# Recognition of galactosyldiacylglycerol synthase by a minibinder

The target is galactosyldiacylglycerol synthase from the Terrabacteria group.

Target sequence: MVQLFDAASGASLGSISEEQLQFMLDQLEEEAAGDQDYYVNRATLEYFAEQGADPALLELLRRALGEREEMDLRWSR

Starting binder: QRRRARERARVSRAARKRVRSLVERRLRRSPDERLARIFLIKLRRIEEAAEGMNPKEYLRNGMRLLQQFREAEREARRRRQ

Modelled complex:
Amino acid sequence: MVQLFDAASGASLGSISEEQLQFMLDQLEEEAAGDQDYYVNRATLEYFAEQGADPALLELLRRALGEREEMDLRWSR
Amino acid sequence: QRRRARERARVSRAARKRVRSLVERRLRRSPDERLARIFLIKLRRIEEAAEGMNPKEYLRNGMRLLQQFREAEREARRRRQ
Repeated sequence: MVQLFDAASGASLGSISEEQLQFMLDQLEEEAAGDQDYYVNRATLEYFAEQGADPALLELLRRALGEREEMDLRWSR
Repeated sequence: QRRRARERARVSRAARKRVRSLVERRLRRSPDERLARIFLIKLRRIEEAAEGMNPKEYLRNGMRLLQQFREAEREARRRRQ
């Protein structure tokens, strides 16, 4: 399991599978190295949905984003 | 040293191309062709400035542009109703 965090606040956003993380990295990440923030906004989530993201992943990300325009993610194993 | 710099440059170009393609594709699928054309011009301006951007900065600017487009689409729809 991979733990997701809000990069700005350090708050835990929950856990995702390695497969769910790899999906995110495959979509936008140029470098797979884990020390960089992953930028997400509502257009990002729309794109993930179009590319067939796991519904559980989308639900987690939508809840985490909430009413904000954007967020940065970090993860740890 | 030169090999590592070329590799980083190649990876950076690929990442920028991926983001550009994603944004452009979304704009071109919009039924609001006039709004899409306005935002394609804005995307080109970001591309012209891309020389001074790292890939994460380009990603952020491209996805912010796309979010602005989504908001503009919703506003345009609201006015028709």

Every structure and outcome here is a computed prediction, with no binding measured.

## Ala15 to Glu, Pro55 to Lys, Arg64 to Lys

With these three changes, the binder ranks far worse than the starting design. Its Ala15 in helix 1 and Pro55 in helix 3 originally rest against target Glu30, while Arg64 in helix 3 forms a salt bridge with target Glu70. The mutant has no reliable placement. Repulsion between the new glutamate and target Glu30 is one plausible cause.

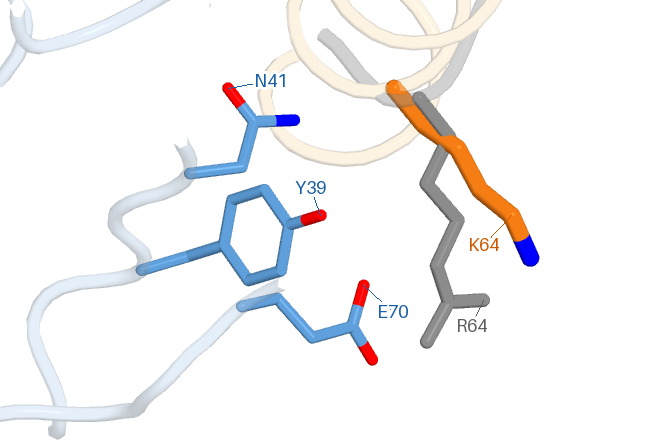
Arg64 to Lys, overlaid on the earlier pose, with the old side chain gray, the new one orange and target Tyr39, Asn41 and Glu70 blue. Only one of the repeated predictions is pictured each time, with dashes for its possible hydrogen bonds; some don't hold up in repeat predictions, and the text doesn't count them.

## Lys56 to Glu, Arg60 to Glu, Arg64 to Glu

Reversing these three charges on helix 3 makes the binder underperform severely in silico. Beforehand, Lys56 touches target Gln36, Arg60 meets target Tyr39 and Asp72, and Arg64 pairs with target Glu70. No dependable complex emerges afterward, probably because acidic side chains would face carboxylates that previously had positive partners.

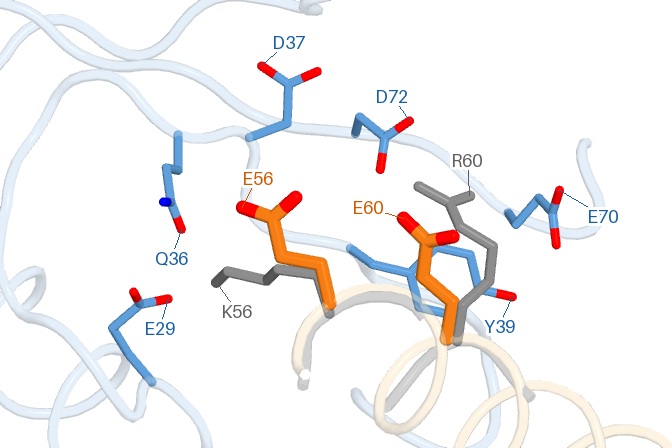
Lys56 to Glu and Arg60 to Glu, overlaid on the earlier pose near target Gln36, Tyr39 and Asp72.

## Arg3 to Glu, Leu59 to Trp, Gln67 to Asn

This mutant outperforms the start in silico and becomes the working design. In helix 3, Leu59 reaches only target Leu28. Trp59 spreads across target Gln27, Leu28, Tyr38, Tyr39, Thr44 and Phe48 and hydrogen-bonds to the Tyr39 backbone. An indole offers a broad face and a hydrogen-bond donor, which appears to suit this partly aromatic patch.

Further along the helix, Asn67 keeps the glutamine's bond to the target Ala43 backbone, adds one to Glu69 and nestles against Asn41 and Ala43. Binder loop position 3 makes no lasting contact either way. Elsewhere, binder Arg18 gains a salt bridge to target Glu29, while binder Met63, Leu66 and Arg70 release target Ala43. Tryptophan looks influential, but its share is not isolated.

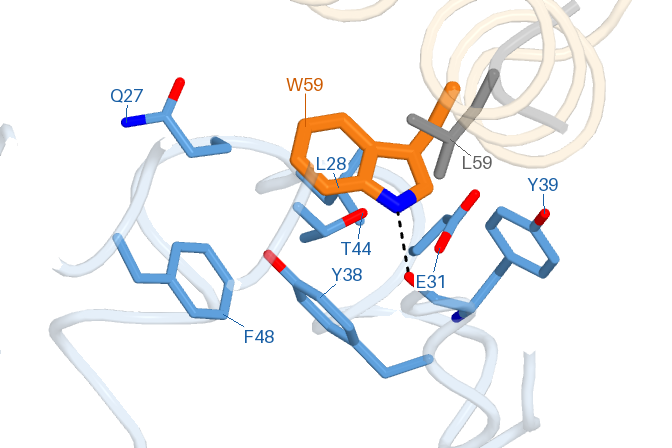
Leu59 to Trp among target Gln27, Leu28, Tyr38, Tyr39, Thr44 and Phe48.

## Arg18 to Tyr, Arg64 to His, Arg70 to Gln

Replacing these three arginines yields a mutant that ranks far below the working design. Arg18 in helix 1 and Arg64 had paired with target Glu29 and Glu70, while Arg70 in helix 3 lay against the like-charged target Arg42. The binder's position becomes uncertain, suggesting that lost attraction outweighs any relief from repulsion.

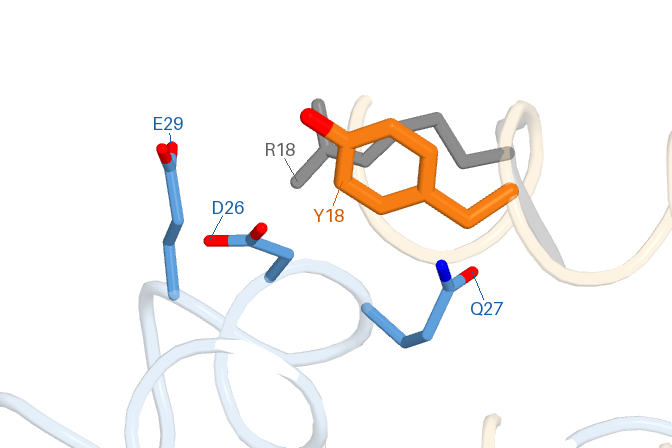
Arg18 to Tyr, overlaid on the earlier pose beside target Asp26, Gln27 and Glu29.

## Ala15 to Leu, Arg64 to Tyr

The pair underperforms in silico. Leu15 reaches target Leu28, where the working design's alanine has no steady partner. Tyr64, however, only grazes target Tyr39 and Asn41, giving up arginine's packing against Tyr39 and its bridge to Glu70. The added hydrophobic contact apparently fails to repay that loss.

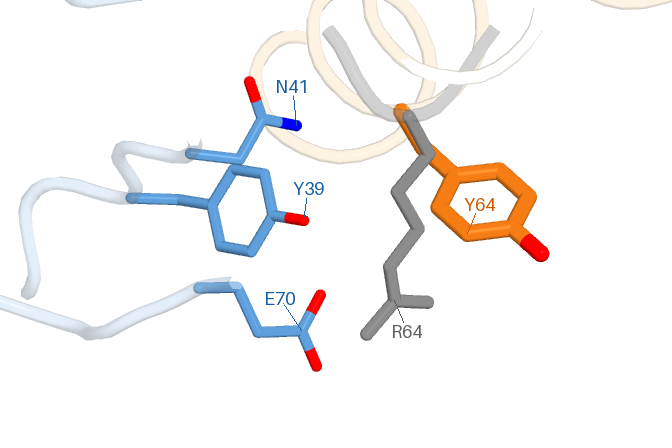
Arg64 to Tyr beside target Tyr39, Asn41 and Glu70.

## Arg13 to Pro, Leu22 to Ile

Together these helix 1 changes rank better, and both pass into the working design. Position 13 has no persistent target contact before or after, and Ile22 lies against target Tyr47 as leucine did.

The differences appear elsewhere: binder Ala14 meets target Glu29, Arg18 hydrogen-bonds to target Gln27, and Leu66 regains target Ala43, although Trp59 leaves target Thr44. Proline's restricted backbone may settle the start of the helix, or branched isoleucine may adjust how it sits. Neither can be credited alone.

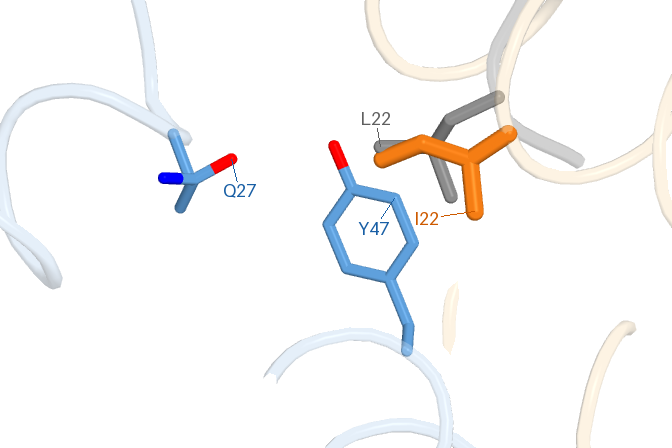
Leu22 to Ile beside target Gln27 and Tyr47.

## Arg18 to Lys, Arg26 to Leu, Arg29 to Lys

A large drop in rank follows these helix 1 changes. Lys18 touches target Gln27 but lacks arginine's hydrogen bond there and its bridge to Glu29. Lys29 loses the bridge to target Glu50, and neither side chain at binder position 26 holds a partner. Charge alone seems insufficient at one or both lysine sites, perhaps because arginine reaches farther.

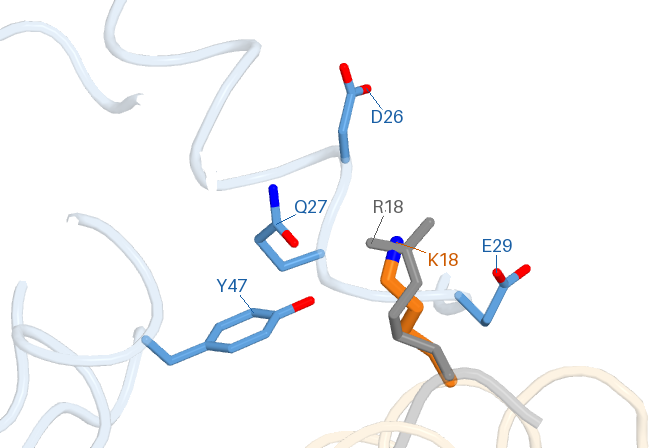
Arg18 to Lys near target Asp26, Gln27, Glu29 and Tyr47.

## Ala14 to His, Lys56 to Asn, Arg64 to Phe

This combination underperforms the working design by a wide margin in silico. The binder docks differently: position 14 moves from target Glu29 to Tyr39 and Asp72, and position 56 from the target Asp37 backbone to that of Ala43. Phe64 holds neither target Tyr39 nor Glu70. The new hydrogen bonds thus belong to another arrangement and do not reinforce the original one.

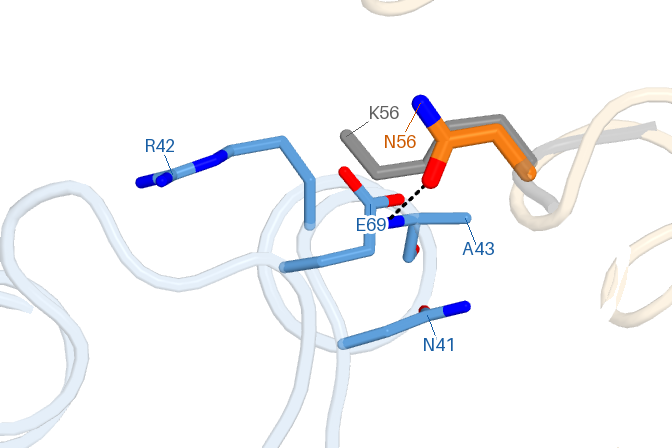
Lys56 to Asn near target Asn41, Arg42 and Ala43, with the old binder overlaid on the new pose.

## Arg18 to Lys, Arg29 to Lys, Trp59 to Ile

The mutant ranks much worse. The binder shifts, with Lys18 merely brushing target Gln27 and Tyr47, and Lys29 scarcely reaching target Glu50. Of tryptophan's partners, Ile59 retains only target Leu28. Losing central packing together with two salt bridges plausibly lets the helices slip.

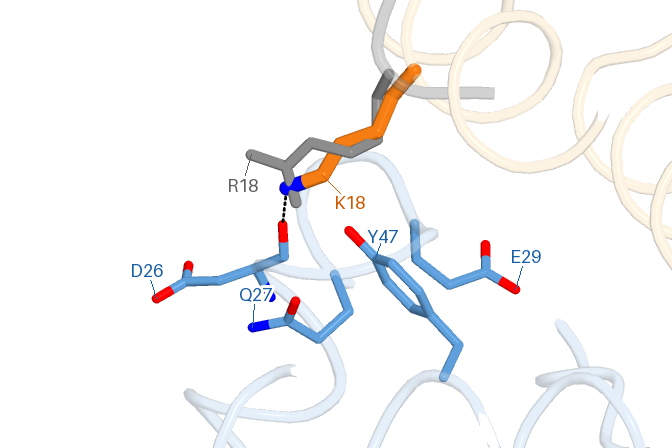
Arg18 to Lys with target Gln27, Glu29 and Tyr47.

## Arg26 to Leu, Trp59 to Ile

In silico, these two changes underperform heavily. Leu26 gains only glancing contact with target Tyr47 and Glu50. Ile59 again keeps just target Leu28, and binder Arg18 loses its bond to target Gln27. Isoleucine is hydrophobic, but it lacks the indole's breadth and its donor for the target Tyr39 backbone, which likely contributes.

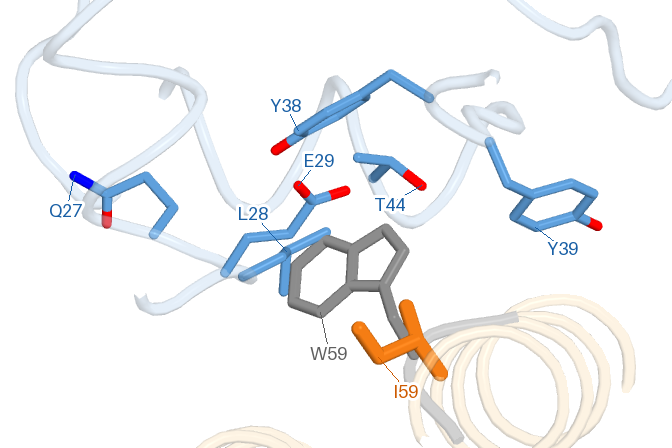
Trp59 to Ile among target Gln27, Leu28, Tyr38 and Tyr39.

## Arg18 to Gly, Arg29 to Lys, Arg70 to His

Here the binder ranks far worse than the working design. Gly18 and Lys29 barely reach their former salt-bridge partners, target Glu29 and Glu50. His70 stays against target Ala43 and trades a salt bridge with Glu46 for a hydrogen bond. The lost ion pairs may explain the decline, and flexible glycine could also loosen helix 1.

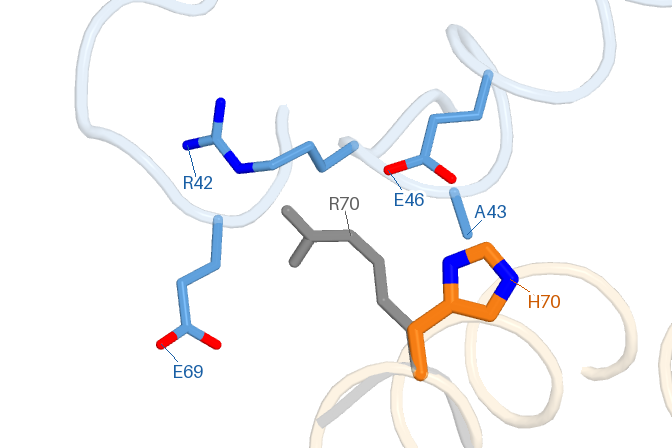
Arg70 to His beside target Arg42, Ala43 and Glu46.

## Trp59 to Phe, Arg64 to Ile, Asn67 to Thr

This helix 3 mutant underperforms sharply in silico. It cannot be placed reliably, so its contacts are unknown. Phenylalanine cannot donate tryptophan's hydrogen bond to target Tyr39, isoleucine cannot form an ion pair with target Glu70, and threonine may be too short for asparagine's bonds to target Ala43 and Glu69.

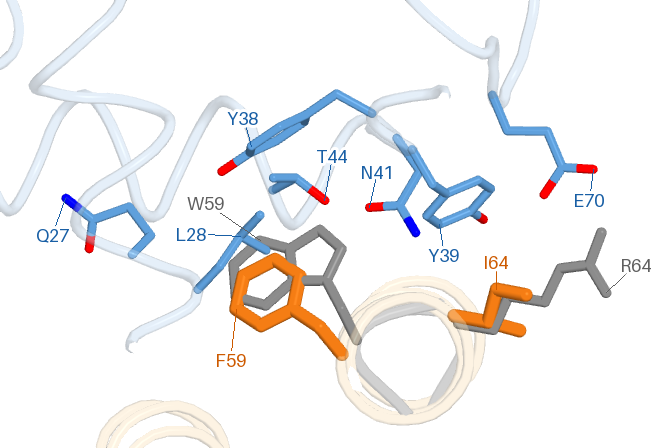
Trp59 to Phe and Arg64 to Ile, overlaid on the earlier pose near target Leu28, Tyr39 and Glu70.

## Arg2 to Trp, Arg6 to Gln, Ala15 to Lys

The three changes leave the binder ranking worse. Its loop positions 2 and 6 have no stable target contact in either form. Lys15 exchanges alanine's contact with target Glu30 for packing and a backbone hydrogen bond at target Leu28. These contacts do not clearly explain the result.

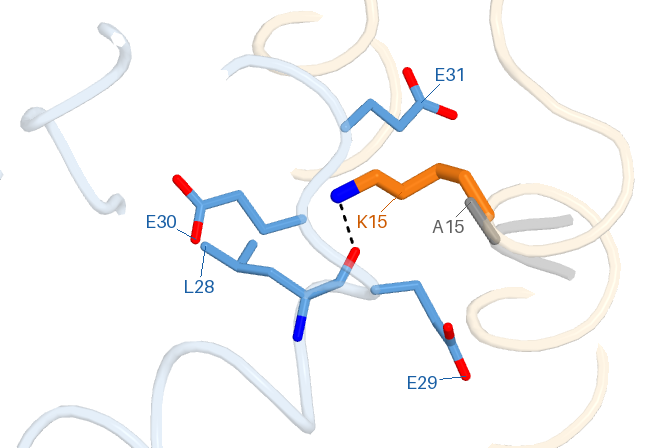
Ala15 to Lys near target Leu28, Glu29 and Glu30.

## Arg18 to Lys, Trp59 to Ile

This double mutant ranks below the working design. Lys18 contacts only target Gln27, and Ile59 only target Leu28. Binder Arg26 gains a salt bridge to target Glu46, which may cushion the loss. The earlier mutant that also carries Arg29 to Lys fares worse still, pointing to a contribution from binder Arg29.

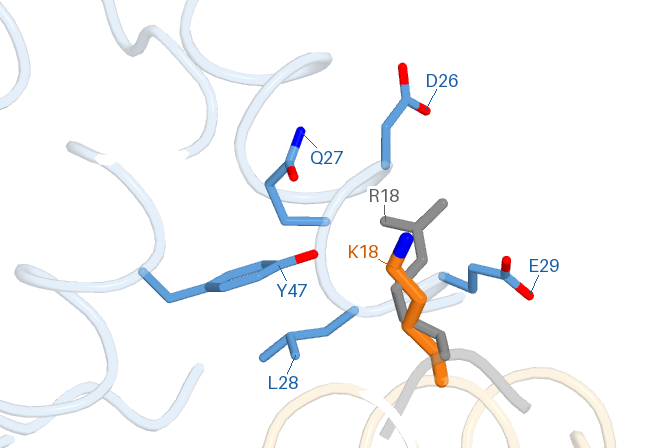
Arg18 to Lys beside target Gln27, Leu28 and Glu29.

## Arg6 to Pro, Arg18 to Lys

The ranking is essentially unchanged, and the working design stays. Binder loop position 6 still has no steady partner. Lys18 lies against target Gln27 and Glu29 without arginine's hydrogen bond or salt bridge. Those bonds therefore seem dispensable, and earlier declines involving Lys18 probably owe more to the accompanying changes.

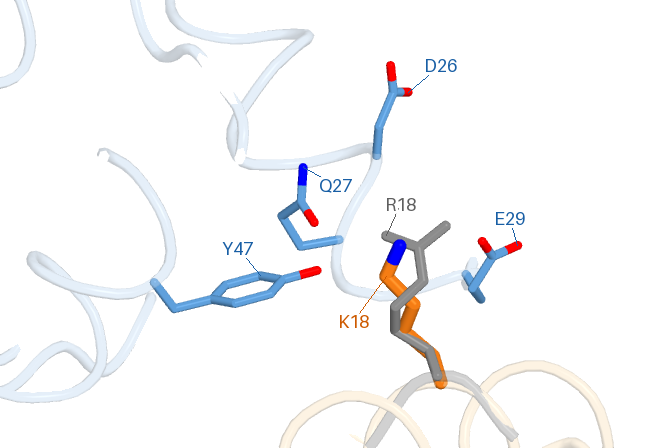
Arg18 to Lys alongside target Asp26, Gln27 and Glu29.

## Arg25 to Glu, Lys56 to His, Arg70 to Gln

This mutant performs about level in silico and is not kept. In helix 1, Glu25 gives up only a faint contact with target Gln51. His56 replaces a bond to the target Asp37 backbone with packing there and a bond to Asp72, which loses its bridge to binder Arg60.

Gln70 hydrogen-bonds to target Glu46 in place of a salt bridge and removes a positive charge beside target Arg42, while binder Asn67 loses target Glu69. Gains and losses may roughly cancel.

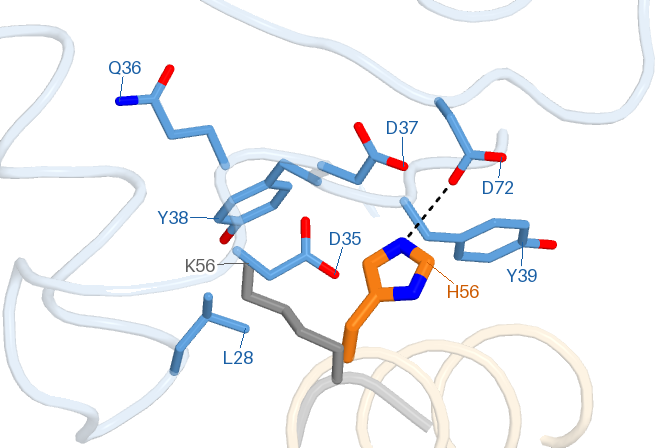
Lys56 to His near target Asp37, Tyr39 and Asp72.

## Arg18 to Lys, Glu33 to Ala

With this pair the binder ranks about the same, and neither change is adopted. Position 33 in helix 2 makes no lasting target contact as either residue. Lys18 again rests on target Gln27 and Glu29 without arginine's polar bonds, and binder Ala14 leaves target Glu29 at no evident cost.

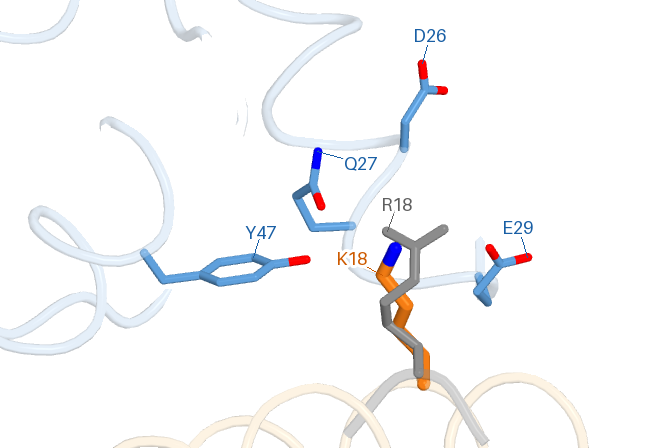
Arg18 to Lys amid target Asp26, Gln27, Glu29 and Tyr47.

## What the target asks of a binder

The best design carries Arg3 to Glu, Arg13 to Pro, Leu22 to Ile, Leu59 to Trp and Gln67 to Asn. It ranks far better than the start, with a confidently predicted interface.

Final binder: QRERARERARVSPAARKRVRSIVERRLRRSPDERLARIFLIKLRRIEEAAEGMNPKEYWRNGMRLLNQFREAEREARRRRQ

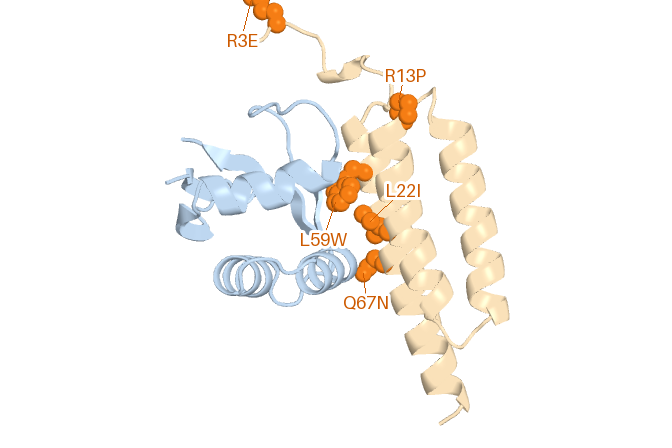
The final complex, with the target pale blue, the binder pale orange and side chains that differ from the start as orange spheres.

The predictions favor an aromatic anchor surrounded by positive charges. On binder helix 3, that means Trp59 against target Gln27, Leu28, Tyr38 and Tyr39, supported by nonpolar Met63 and Leu66. Binder Arg60 and Arg64 pair with target Asp72 and Glu70, and the short amide of Asn67 bonds to target Ala43 and Glu69.

On helix 1, they favor small Ala15 beside target Glu30, Ile22 on target Tyr47 (tested together with Pro13), and Arg29 reaching target Glu50. Binder position 18 accepts arginine or lysine, and positions 56 and 70 tolerate histidine and glutamine in the one combination tried.

The predictions argue against acidic side chains facing the target's carboxylates, smaller residues at binder position 59, larger ones at 15, and replacing Arg29 or Arg64, even with lysine. These preferences are inferred from mutants that each carry several changes.